The target was a TfoX/Sxy family protein from Hyphomicrobiales bacteria, possibly a single domain of it. Its sequence was: MAFDDPESIRELFSAFGTVSVRRMFGGHGVFADGLMFALESDGELFLKADDLTIPKLAAENSEPFVYKAKGREVALSYWKLPERLYDEPDDFAGFAREAFGAAQRAVRMKPKTKKAPKPEPKTKKQKPKRR

The binder was a nanobody of 125 residues, numbered here sequentially along the chain rather than by an antibody scheme. It began as: QVQLVESGGGSVQAGGSLRLSCAASGNVGSIKVVGWFRQGPGKEREGVASIIPLVDRTYYTDSVKGRFTISQDNAKNTIYLQMNSLKPEDTAMYFCAGGLYYTRSPLNPSFYNYWGRGTQVTVSS

A model of the two together, with the target as the first chain:
């Protein structure tokens, strides 16, 4: 069953709790407490994963979301939702909680280097100004 | 199905900064990668930076590393290119492009399907 509709995604995640589903390039992001911990791409769902959660996902025959760049295979930190869980809401909720935990750990481990400044509305070209 | 509109171009002196925006509309869920490309006078179009928005993975050509930053605002379906420490050789028409497939060459324009009309960036000495 393809899950490319936000309402269907929210319903599936209801066993975990209330989530926000946001349309994004490539699909949809799934957020709890402002933190993305799952995603939808091409109708398939993926859970944020790390070294603590991967063994349980692998035991369910899940696979990482894999992308090749510069001739190398790049494993992304999201893993396919095991097919069994679509019909197992209590088990699904457990895996979703672990994915949220992985997302929380990823935020704590990120370097505190500044990302690009948050965008300011700039509707016309503008010469740089003295500040 | 997908429309990409660049903005934020203009004229600036060397050492200055500009921020380009790429606003997308339509079936943005189909776009797997977004890239910034540029074309100078008499030159071929070249990749500058690209991003896989779902996982926030970025790529840069060597000549802009440390000076340019690609980023996203997923609430607005918008991709940004922050250009700092601009040089006259950065003068070009800058294009936003969207790719329907993940690619091993995210800075190669041949793998992109949708293109904006471009925004001019001019850096004077």
């Amino acid at each position: 069953m393809a899950f490319d509709d936000p309402e269907s995604i929210r319903e599936l995640f209801s066993a975990f709790g209330t989530v926000s589903v946001r349309r994004m390039f490539g699909g949809h992001g799934v957020f709890a407490d402002g933190l993305m911990f799952a995603l939808e791409s091409d109708g398939e769902l993926f859970l944020k994963a790390d070294d603590l959660t991967i063994p349980k996902l692998a035991a369910e025959n899940s696979e990482p979301f894999v992308y090749k760049a510069k001739g190398r295979e790049v494993a992304l930190s999201y893993w396919k939702l095991p097919e069994r869980l679509y019909d197992e809401p209590d088990d699904f909720a457990g895996f979703a909680r672990e994915a949220f935990g992985a997302a929380q750990r990823a935020v704590r481990m990120k370097p505190k280097t500044k990302k690009a400044p948050k965008p300011e509305p700039k509707t016309k070209k503008q010469k740089p100004k003295r500040r | 199905q997908v429309q990409l509109v660049e903005s934020g171009g203009g004229s600036v002196q060397a050492g200055g900064s500009l921020r380009l925006s790429c606003a997308a509309s339509g079936n943005v869920g189909s776009i797997k990668v977004v890239g910034w490309f540029r074309q100078g006078p008499g030159k071929e179009r070249e990749g500058v930076a690209s991003i896989i928005p779902l996982v926030d993975r970025t790529y840069y050509t060597d000549s802009v590393k440390g000076r340019f930053t690609i980023s996203q605002d997923n609430a607005k379906n918008t991709i940004y290119l922050q250009m700092n420490s601009l040089k006259p050789e950065d003068t070009a028409m800058y294009f936003c492009a969207g790719g329907l497939y993940y690619t091993r060459s995210p800075l190669n324009p041949s793998f992109y399907n949708y293109w904006g009309r471009g925004t001019q960036v001019t850096v004077s000495s």

The site on the target spanned several strands and loops, including the stretch from Arg22 to His28, the residues from Leu39 to Asp42, and a region running from Phe65 to Tyr78. Every structure and outcome described here was a computational prediction, untested in the laboratory.

In the starting model, the binder's Ala24, Val28, Ile31, Val34, Pro53 and Ile79 surrounded target Phe25, while its CDR1 backbone hydrogen-bonded to target Gly26. CDR2 reached target Leu39 and Leu76, and CDR3 ran along target Tyr67 to Lys70. Each variant introduced substitutions into the current lead, meaning the best binder design up to that point.

## Variant 1: Leu54Val

Leu54Val, in CDR2, was expected to reduce affinity sharply. The leucine had rested against target Met24, Gly26, Gly27 and Leu39, and with valine the binder could no longer be placed reliably. A shorter side chain, branched close to the backbone, probably could not fill that space.

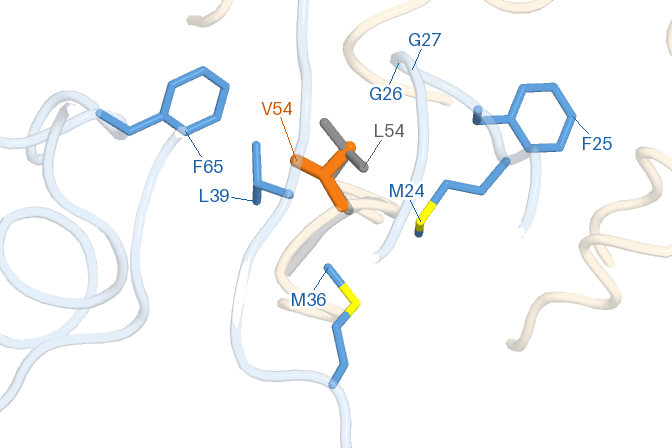
Leu54Val near target Met24, Gly26, Gly27 and Leu39, with the old side chain gray, the new one orange and target residues blue. Only one of the repeated predictions is pictured each time, with dashes for its possible hydrogen bonds; only those that persist from model to model count as bonds in the text.

## Variant 2: Pro53Tyr and Tyr102Asn

Together, Pro53Tyr in CDR2 and Tyr102Asn in CDR3 were expected to reduce affinity greatly. The proline had lain against target Phe25 and the original tyrosine against target Tyr67, and the variant gave no dependable binding arrangement. Crowding around Phe25 or the loss of aromatic packing could have been responsible, but the two effects could not be separated.

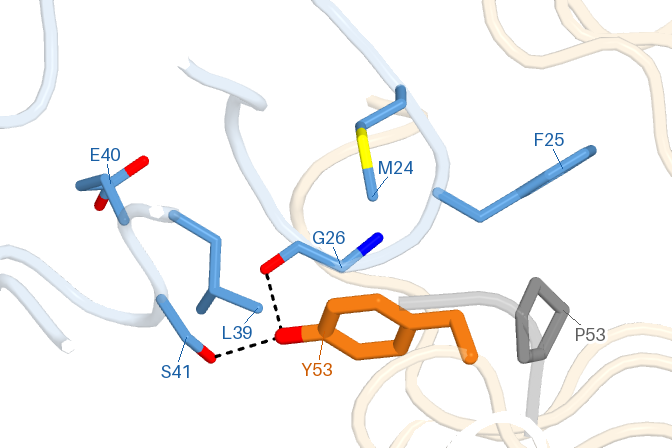
Pro53Tyr beside target Met24, Phe25 and Gly26.

## Variant 3: Ser105Tyr

With Ser105Tyr in CDR3, affinity was expected to stay about the same. The serine had only grazed target Lys70, and the tyrosine found no lasting partner. The binder shifted and its Arg57 met target Val74, but without net benefit, so the substitution was not kept.

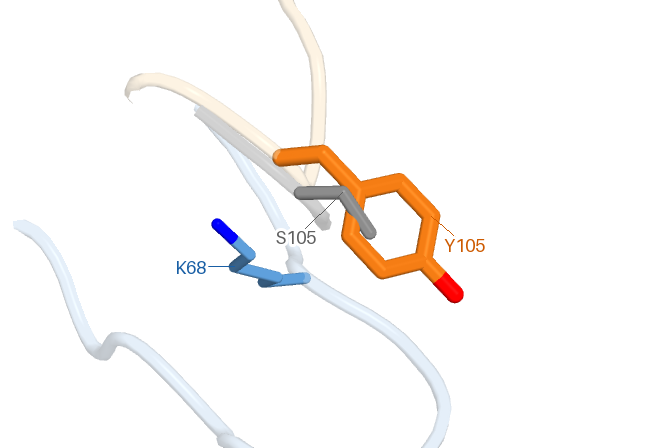
Ser105Tyr with target Lys68.

## Variant 4: Ile52Tyr

The CDR2 substitution Ile52Tyr was expected to reduce affinity. Isoleucine had made a nonpolar contact with target Tyr67, whereas the variant's position on the target was uncertain. Two aromatic rings can pack well together, but here there may have been too little room for a second one.

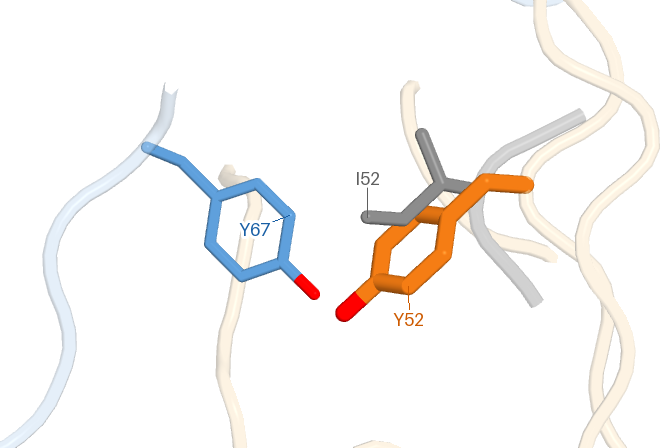
Ile52Tyr next to target Tyr67.

## Variant 5: Lys32Leu

A large reduction in affinity was expected from Lys32Leu in CDR1. The lysine had formed a salt bridge with target Asp42, and no convincing complex emerged with leucine. A hydrocarbon side chain cannot pair with a carboxylate, which suggested that the positive charge mattered here.

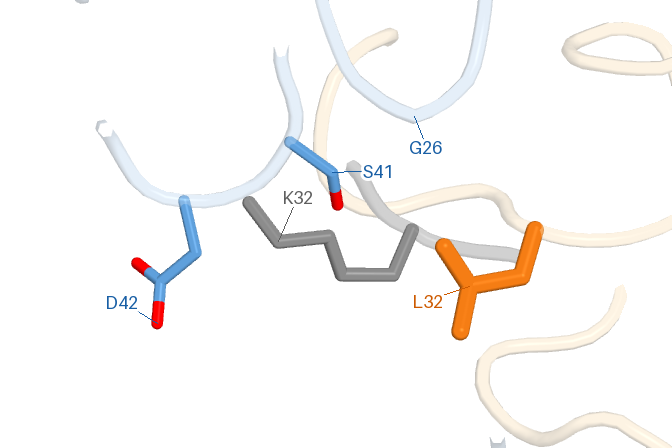
Lys32Leu with target Gly26, Ser41 and Asp42.

## Variant 6: Arg104Thr

Arg104Thr, in CDR3, was expected to leave affinity essentially unchanged. Arginine had leaned on target Lys68 and Ala69 and made a backbone hydrogen bond with target Lys70. In a shifted pose, threonine kept these contacts and added a backbone bond to Lys68. Such bonds need no particular side chain, which may explain the tolerance. The current lead kept its arginine.

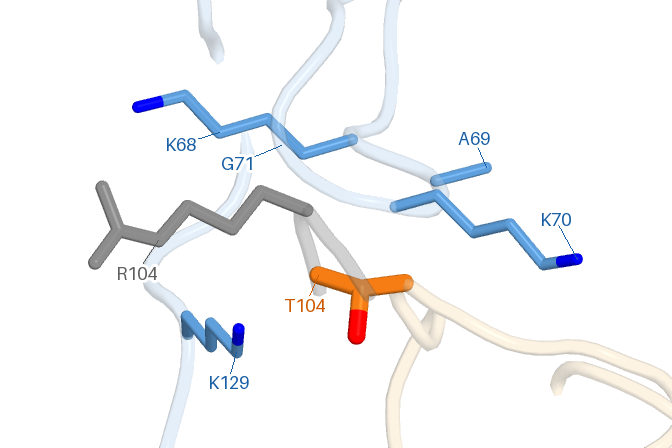
Arg104Thr alongside target Lys68, Ala69 and Lys70.

## Variant 7: Asp56Gly

Introducing Asp56Gly into CDR2 was expected to reduce affinity. The aspartate had no consistent partner on the target, yet the variant could not be positioned with confidence. Direct contacts did not explain this, although glycine may have made the loop too flexible.

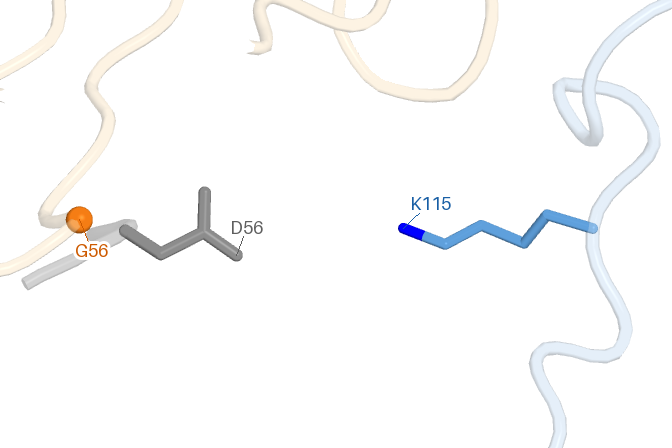
Asp56Gly with target Lys115.

## Variant 8: Val33Ala

Little change in affinity was expected from Val33Ala in CDR1. Neither residue engaged the target steadily. The binder moved, separating its Ile52 from target Tyr67 and its Val55 from target Leu76, at no evident cost. The starting design remained the current lead.

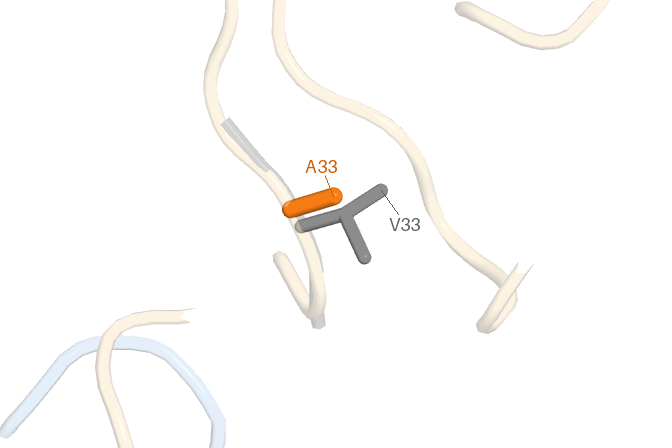
Val33Ala, with no target residue close enough to be drawn.

## Variant 9: Val55Phe

Val55Phe, in CDR2, was expected to enhance affinity, and this variant became the current lead. Valine had reached only target Leu76. As the binder repositioned, phenylalanine nestled against target Leu39, Phe65, Leu76 and Tyr78. Its broad ring probably covered this hydrophobic patch more fully, and the gain came even though binder Arg104 now lay near the similarly charged target Arg72.

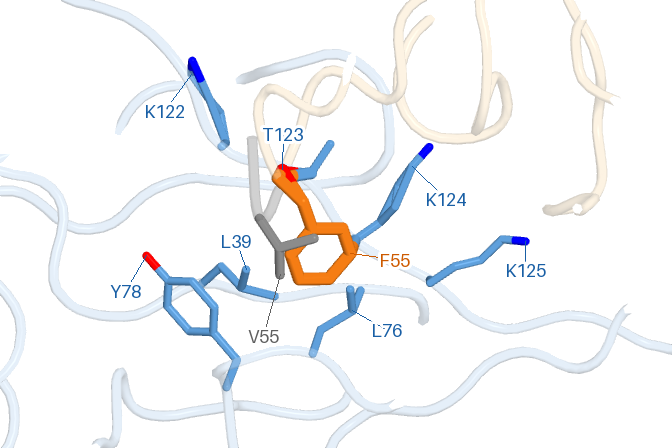
Val55Phe with target Leu39, Leu76 and Tyr78.

## Variant 10: Phe55Arg

At the same position, Phe55Arg was expected to reduce affinity severely. Where the ring had met target Leu39, Phe65, Leu76 and Tyr78, arginine left the model without a trustworthy placement. Size alone apparently did not suffice, and burying a charge among nonpolar side chains is generally costly.

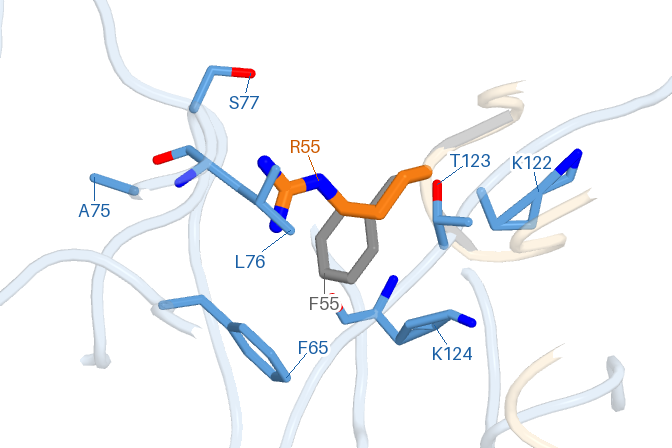
Phe55Arg near target Phe65 and Leu76, with the variant laid onto the earlier design's pose.

## Variant 11: Thr103Gln

The CDR3 substitution Thr103Gln was expected to enhance affinity, and it joined Phe55 in the current lead. Threonine had brushed target Tyr67 and Ala69, and glutamine touched target Tyr67 and Lys68 just as lightly. However, the pose changed, and binder Tyr102 gained a hydrogen bond to target Ser41. The benefit may therefore have been indirect, arising from how the loop sat.

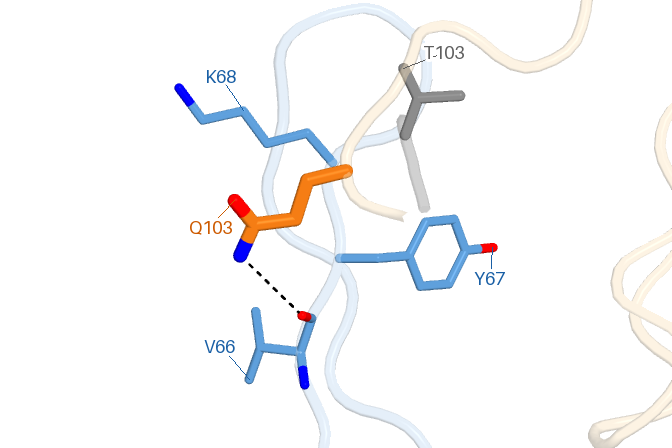
Thr103Gln by target Val66, Tyr67 and Lys68, with the old binder laid onto the new pose.

## Variant 12: Phe55Met

Phe55Met was expected to reduce affinity. Methionine still reached target Leu39, Phe65, Leu76 and Tyr78, although a hydrogen bond from binder framework residue Asn74 to target Arg22 disappeared. Touching the same neighbours does not guarantee an equal fit, and a flexible chain probably suited this partly aromatic patch less well than a rigid ring.

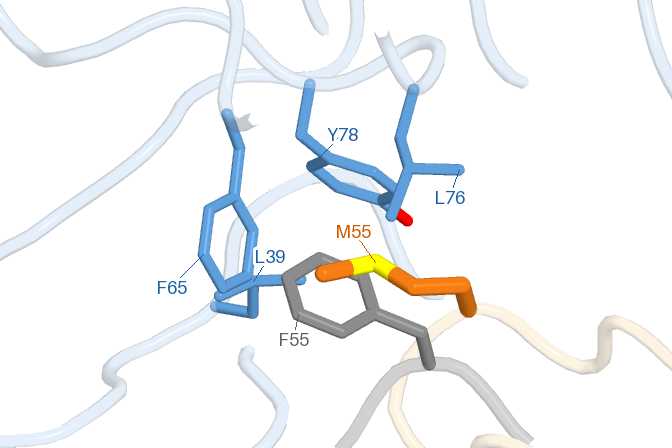
Phe55Met among target Leu39, Phe65, Leu76 and Tyr78.

## Variant 13: Leu54Ile

Reduced affinity was expected for Leu54Ile in CDR2. Isoleucine retained the contacts with target Met24, Gly26, Gly27 and Leu39, while binder Asn74 lost its hydrogen bond to target Arg22. Like the valine tried earlier, isoleucine branches next to the backbone, so leucine's shape seemed to matter against the target's glycine-containing loop.

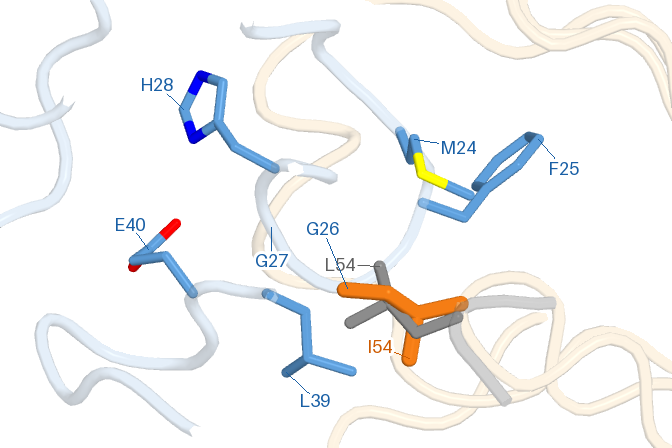
Leu54Ile beside target Met24, Gly26, Gly27 and Leu39.

## Variant 14: Lys32Ser and Ser105Asp

Pairing Lys32Ser in CDR1 with Ser105Asp in CDR3 was expected to reduce affinity substantially. Binder Ser32 offered nothing in place of the salt bridge to target Asp42, and Asp105, like the serine before it, only skimmed target Lys70. Binder Tyr102 lost its bond to target Ser41, though Arg104 regained a backbone bond to target Lys70. The missing salt bridge was a plausible cause given Lys32Leu, but this variant did not isolate it.

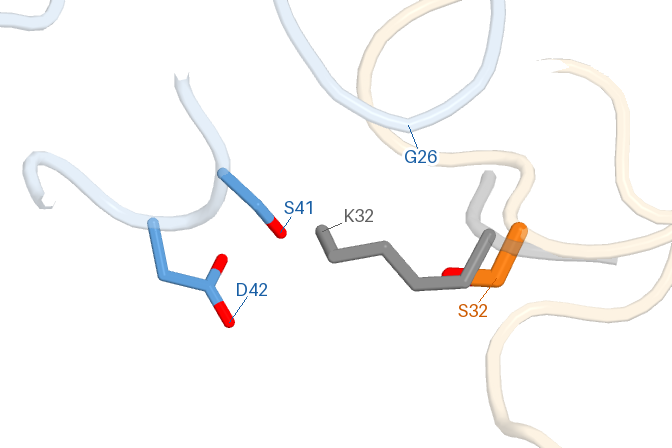
Lys32Ser with target Gly26, Ser41 and Asp42.

## Variant 15: Phe55Gln

Phe55Gln was expected to reduce affinity by a wide margin. Of the target patch that the ring had covered, glutamine held only Leu76. The binder also lost the contact from Arg57 to target Leu76 and the hydrogen bonds to target Arg22 and Ser41, while gaining a backbone bond to target Lys70. A polar amide was probably a poor match for so hydrophobic a surface.

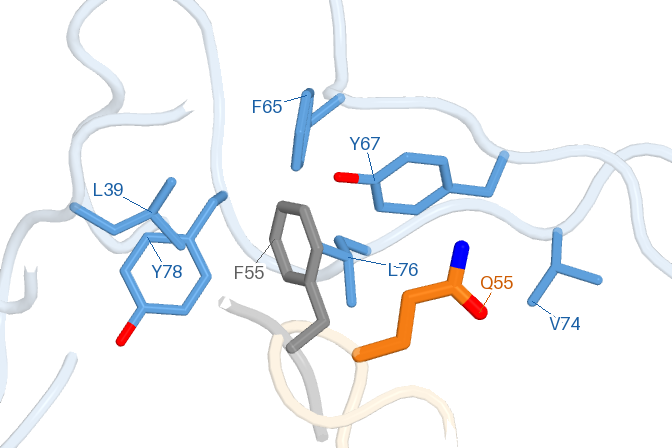
Phe55Gln with target Leu39, Phe65, Leu76 and Tyr78.

## Variant 16: Arg57Leu and Phe111Glu

Together, Arg57Leu in CDR2 and Phe111Glu in CDR3 were expected to enhance affinity, and both entered the current lead. Arginine had rested on target Leu76, whereas leucine lay against target Tyr67, a reasonable partner for a nonpolar side chain. Binder position 111 made no sustained contact before or after. The new packing may have helped, but neither substitution was tried alone, so the credit belonged to the pair.

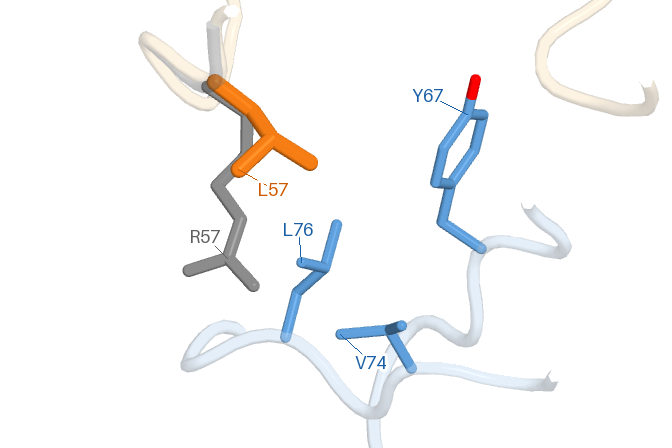
Arg57Leu near target Tyr67, Val74 and Leu76.

## Variant 17: Phe55Val and Gln103Thr

Phe55Val and Gln103Thr, which restored two starting residues, were expected to reduce affinity greatly. Valine touched target Phe65, Leu76 and Tyr78 but missed Leu39, and threonine lacked the glutamine's light contacts with target Tyr67 and Lys68. The binder shifted, its Asn74 losing the hydrogen bond to target Arg22 and its Asn77 parting from target Phe25. This agreed with the earlier gains at both positions, without showing which reversal cost more.

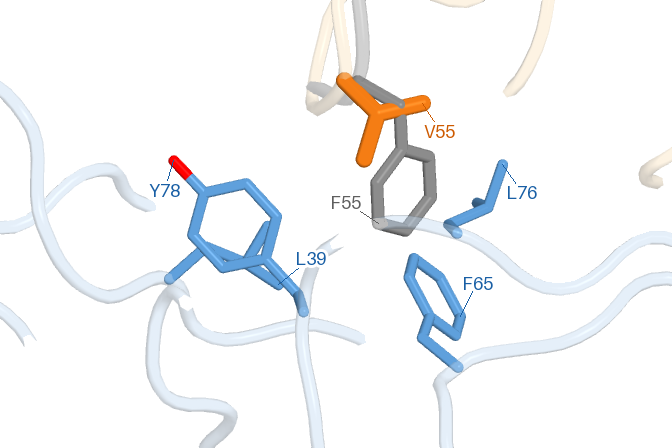
Phe55Val with target Leu39, Phe65, Leu76 and Tyr78, the old binder laid onto the new pose.

## Variant 18: Val28Phe

Val28Phe, in CDR1, was expected to make little difference to affinity. Phenylalanine kept the valine's contacts with target Arg23 and Phe25 and added target Met24. Meanwhile, binder Asn74 lost its bond to target Arg22 and Asn77 its contact with target Phe25. Gains and losses may have cancelled, and the substitution was not carried forward.

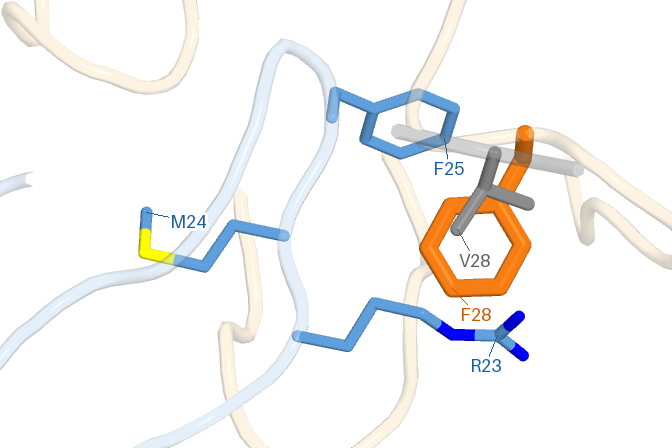
Val28Phe beside target Arg23, Met24 and Phe25.

## The resulting design

The best design overall was variant 16, carrying Val55Phe, Arg57Leu, Thr103Gln and Phe111Glu. Its sequence was: QVQLVESGGGSVQAGGSLRLSCAASGNVGSIKVVGWFRQGPGKEREGVASIIPLFDLTYYTDSVKGRFTISQDNAKNTIYLQMNSLKPEDTAMYFCAGGLYYQRSPLNPSEYNYWGRGTQVTVSS

Together, these substitutions were expected to enhance affinity greatly over the start, although the modelled interface was only moderately confident.

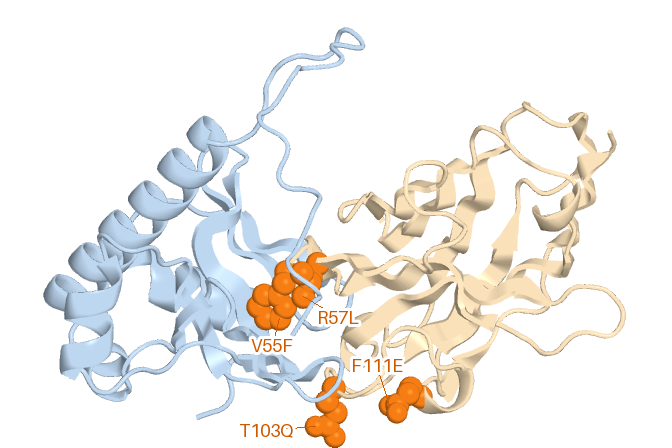
The whole final complex, with the target pale blue, the binder pale orange and the side chains that differ from the start shown as orange spheres.

## What this target wanted from a binder

The predictions favored a closely fitted, hydrophobic CDR2. At binder position 55, phenylalanine suited the target's Leu39, Phe65, Leu76 and Tyr78 better than any smaller, flexible, polar or charged residue tried. At position 54, leucine was preferred beside the target's Met24 to Gly27 loop. Binder Ile52, Leu57, Tyr59 and Tyr102 gathered around target Tyr67, while nonpolar residues including Val28, Ile31, Val34, Pro53 and Ile79 enclosed target Phe25, though most of these were never varied alone.

Among polar contacts, the favored design kept a positive Lys32 opposite target Asp42, along with backbone bonds from Gly29 and Ile31 to target Gly26. Glutamine was preferred to threonine at binder position 103, perhaps because it helped Tyr102 reach target Ser41. Binder positions 28, 33, 104 and 105 tolerated the single substitutions tried, without gain.

The predictions argued against removing the binder's charge at 32, putting tyrosine at 52, branching next to the backbone at 54, giving up the ring at 55 or placing glycine at 56. Above all, they favored side chains that matched the shape of the target's nonpolar patches, with the salt bridge left intact.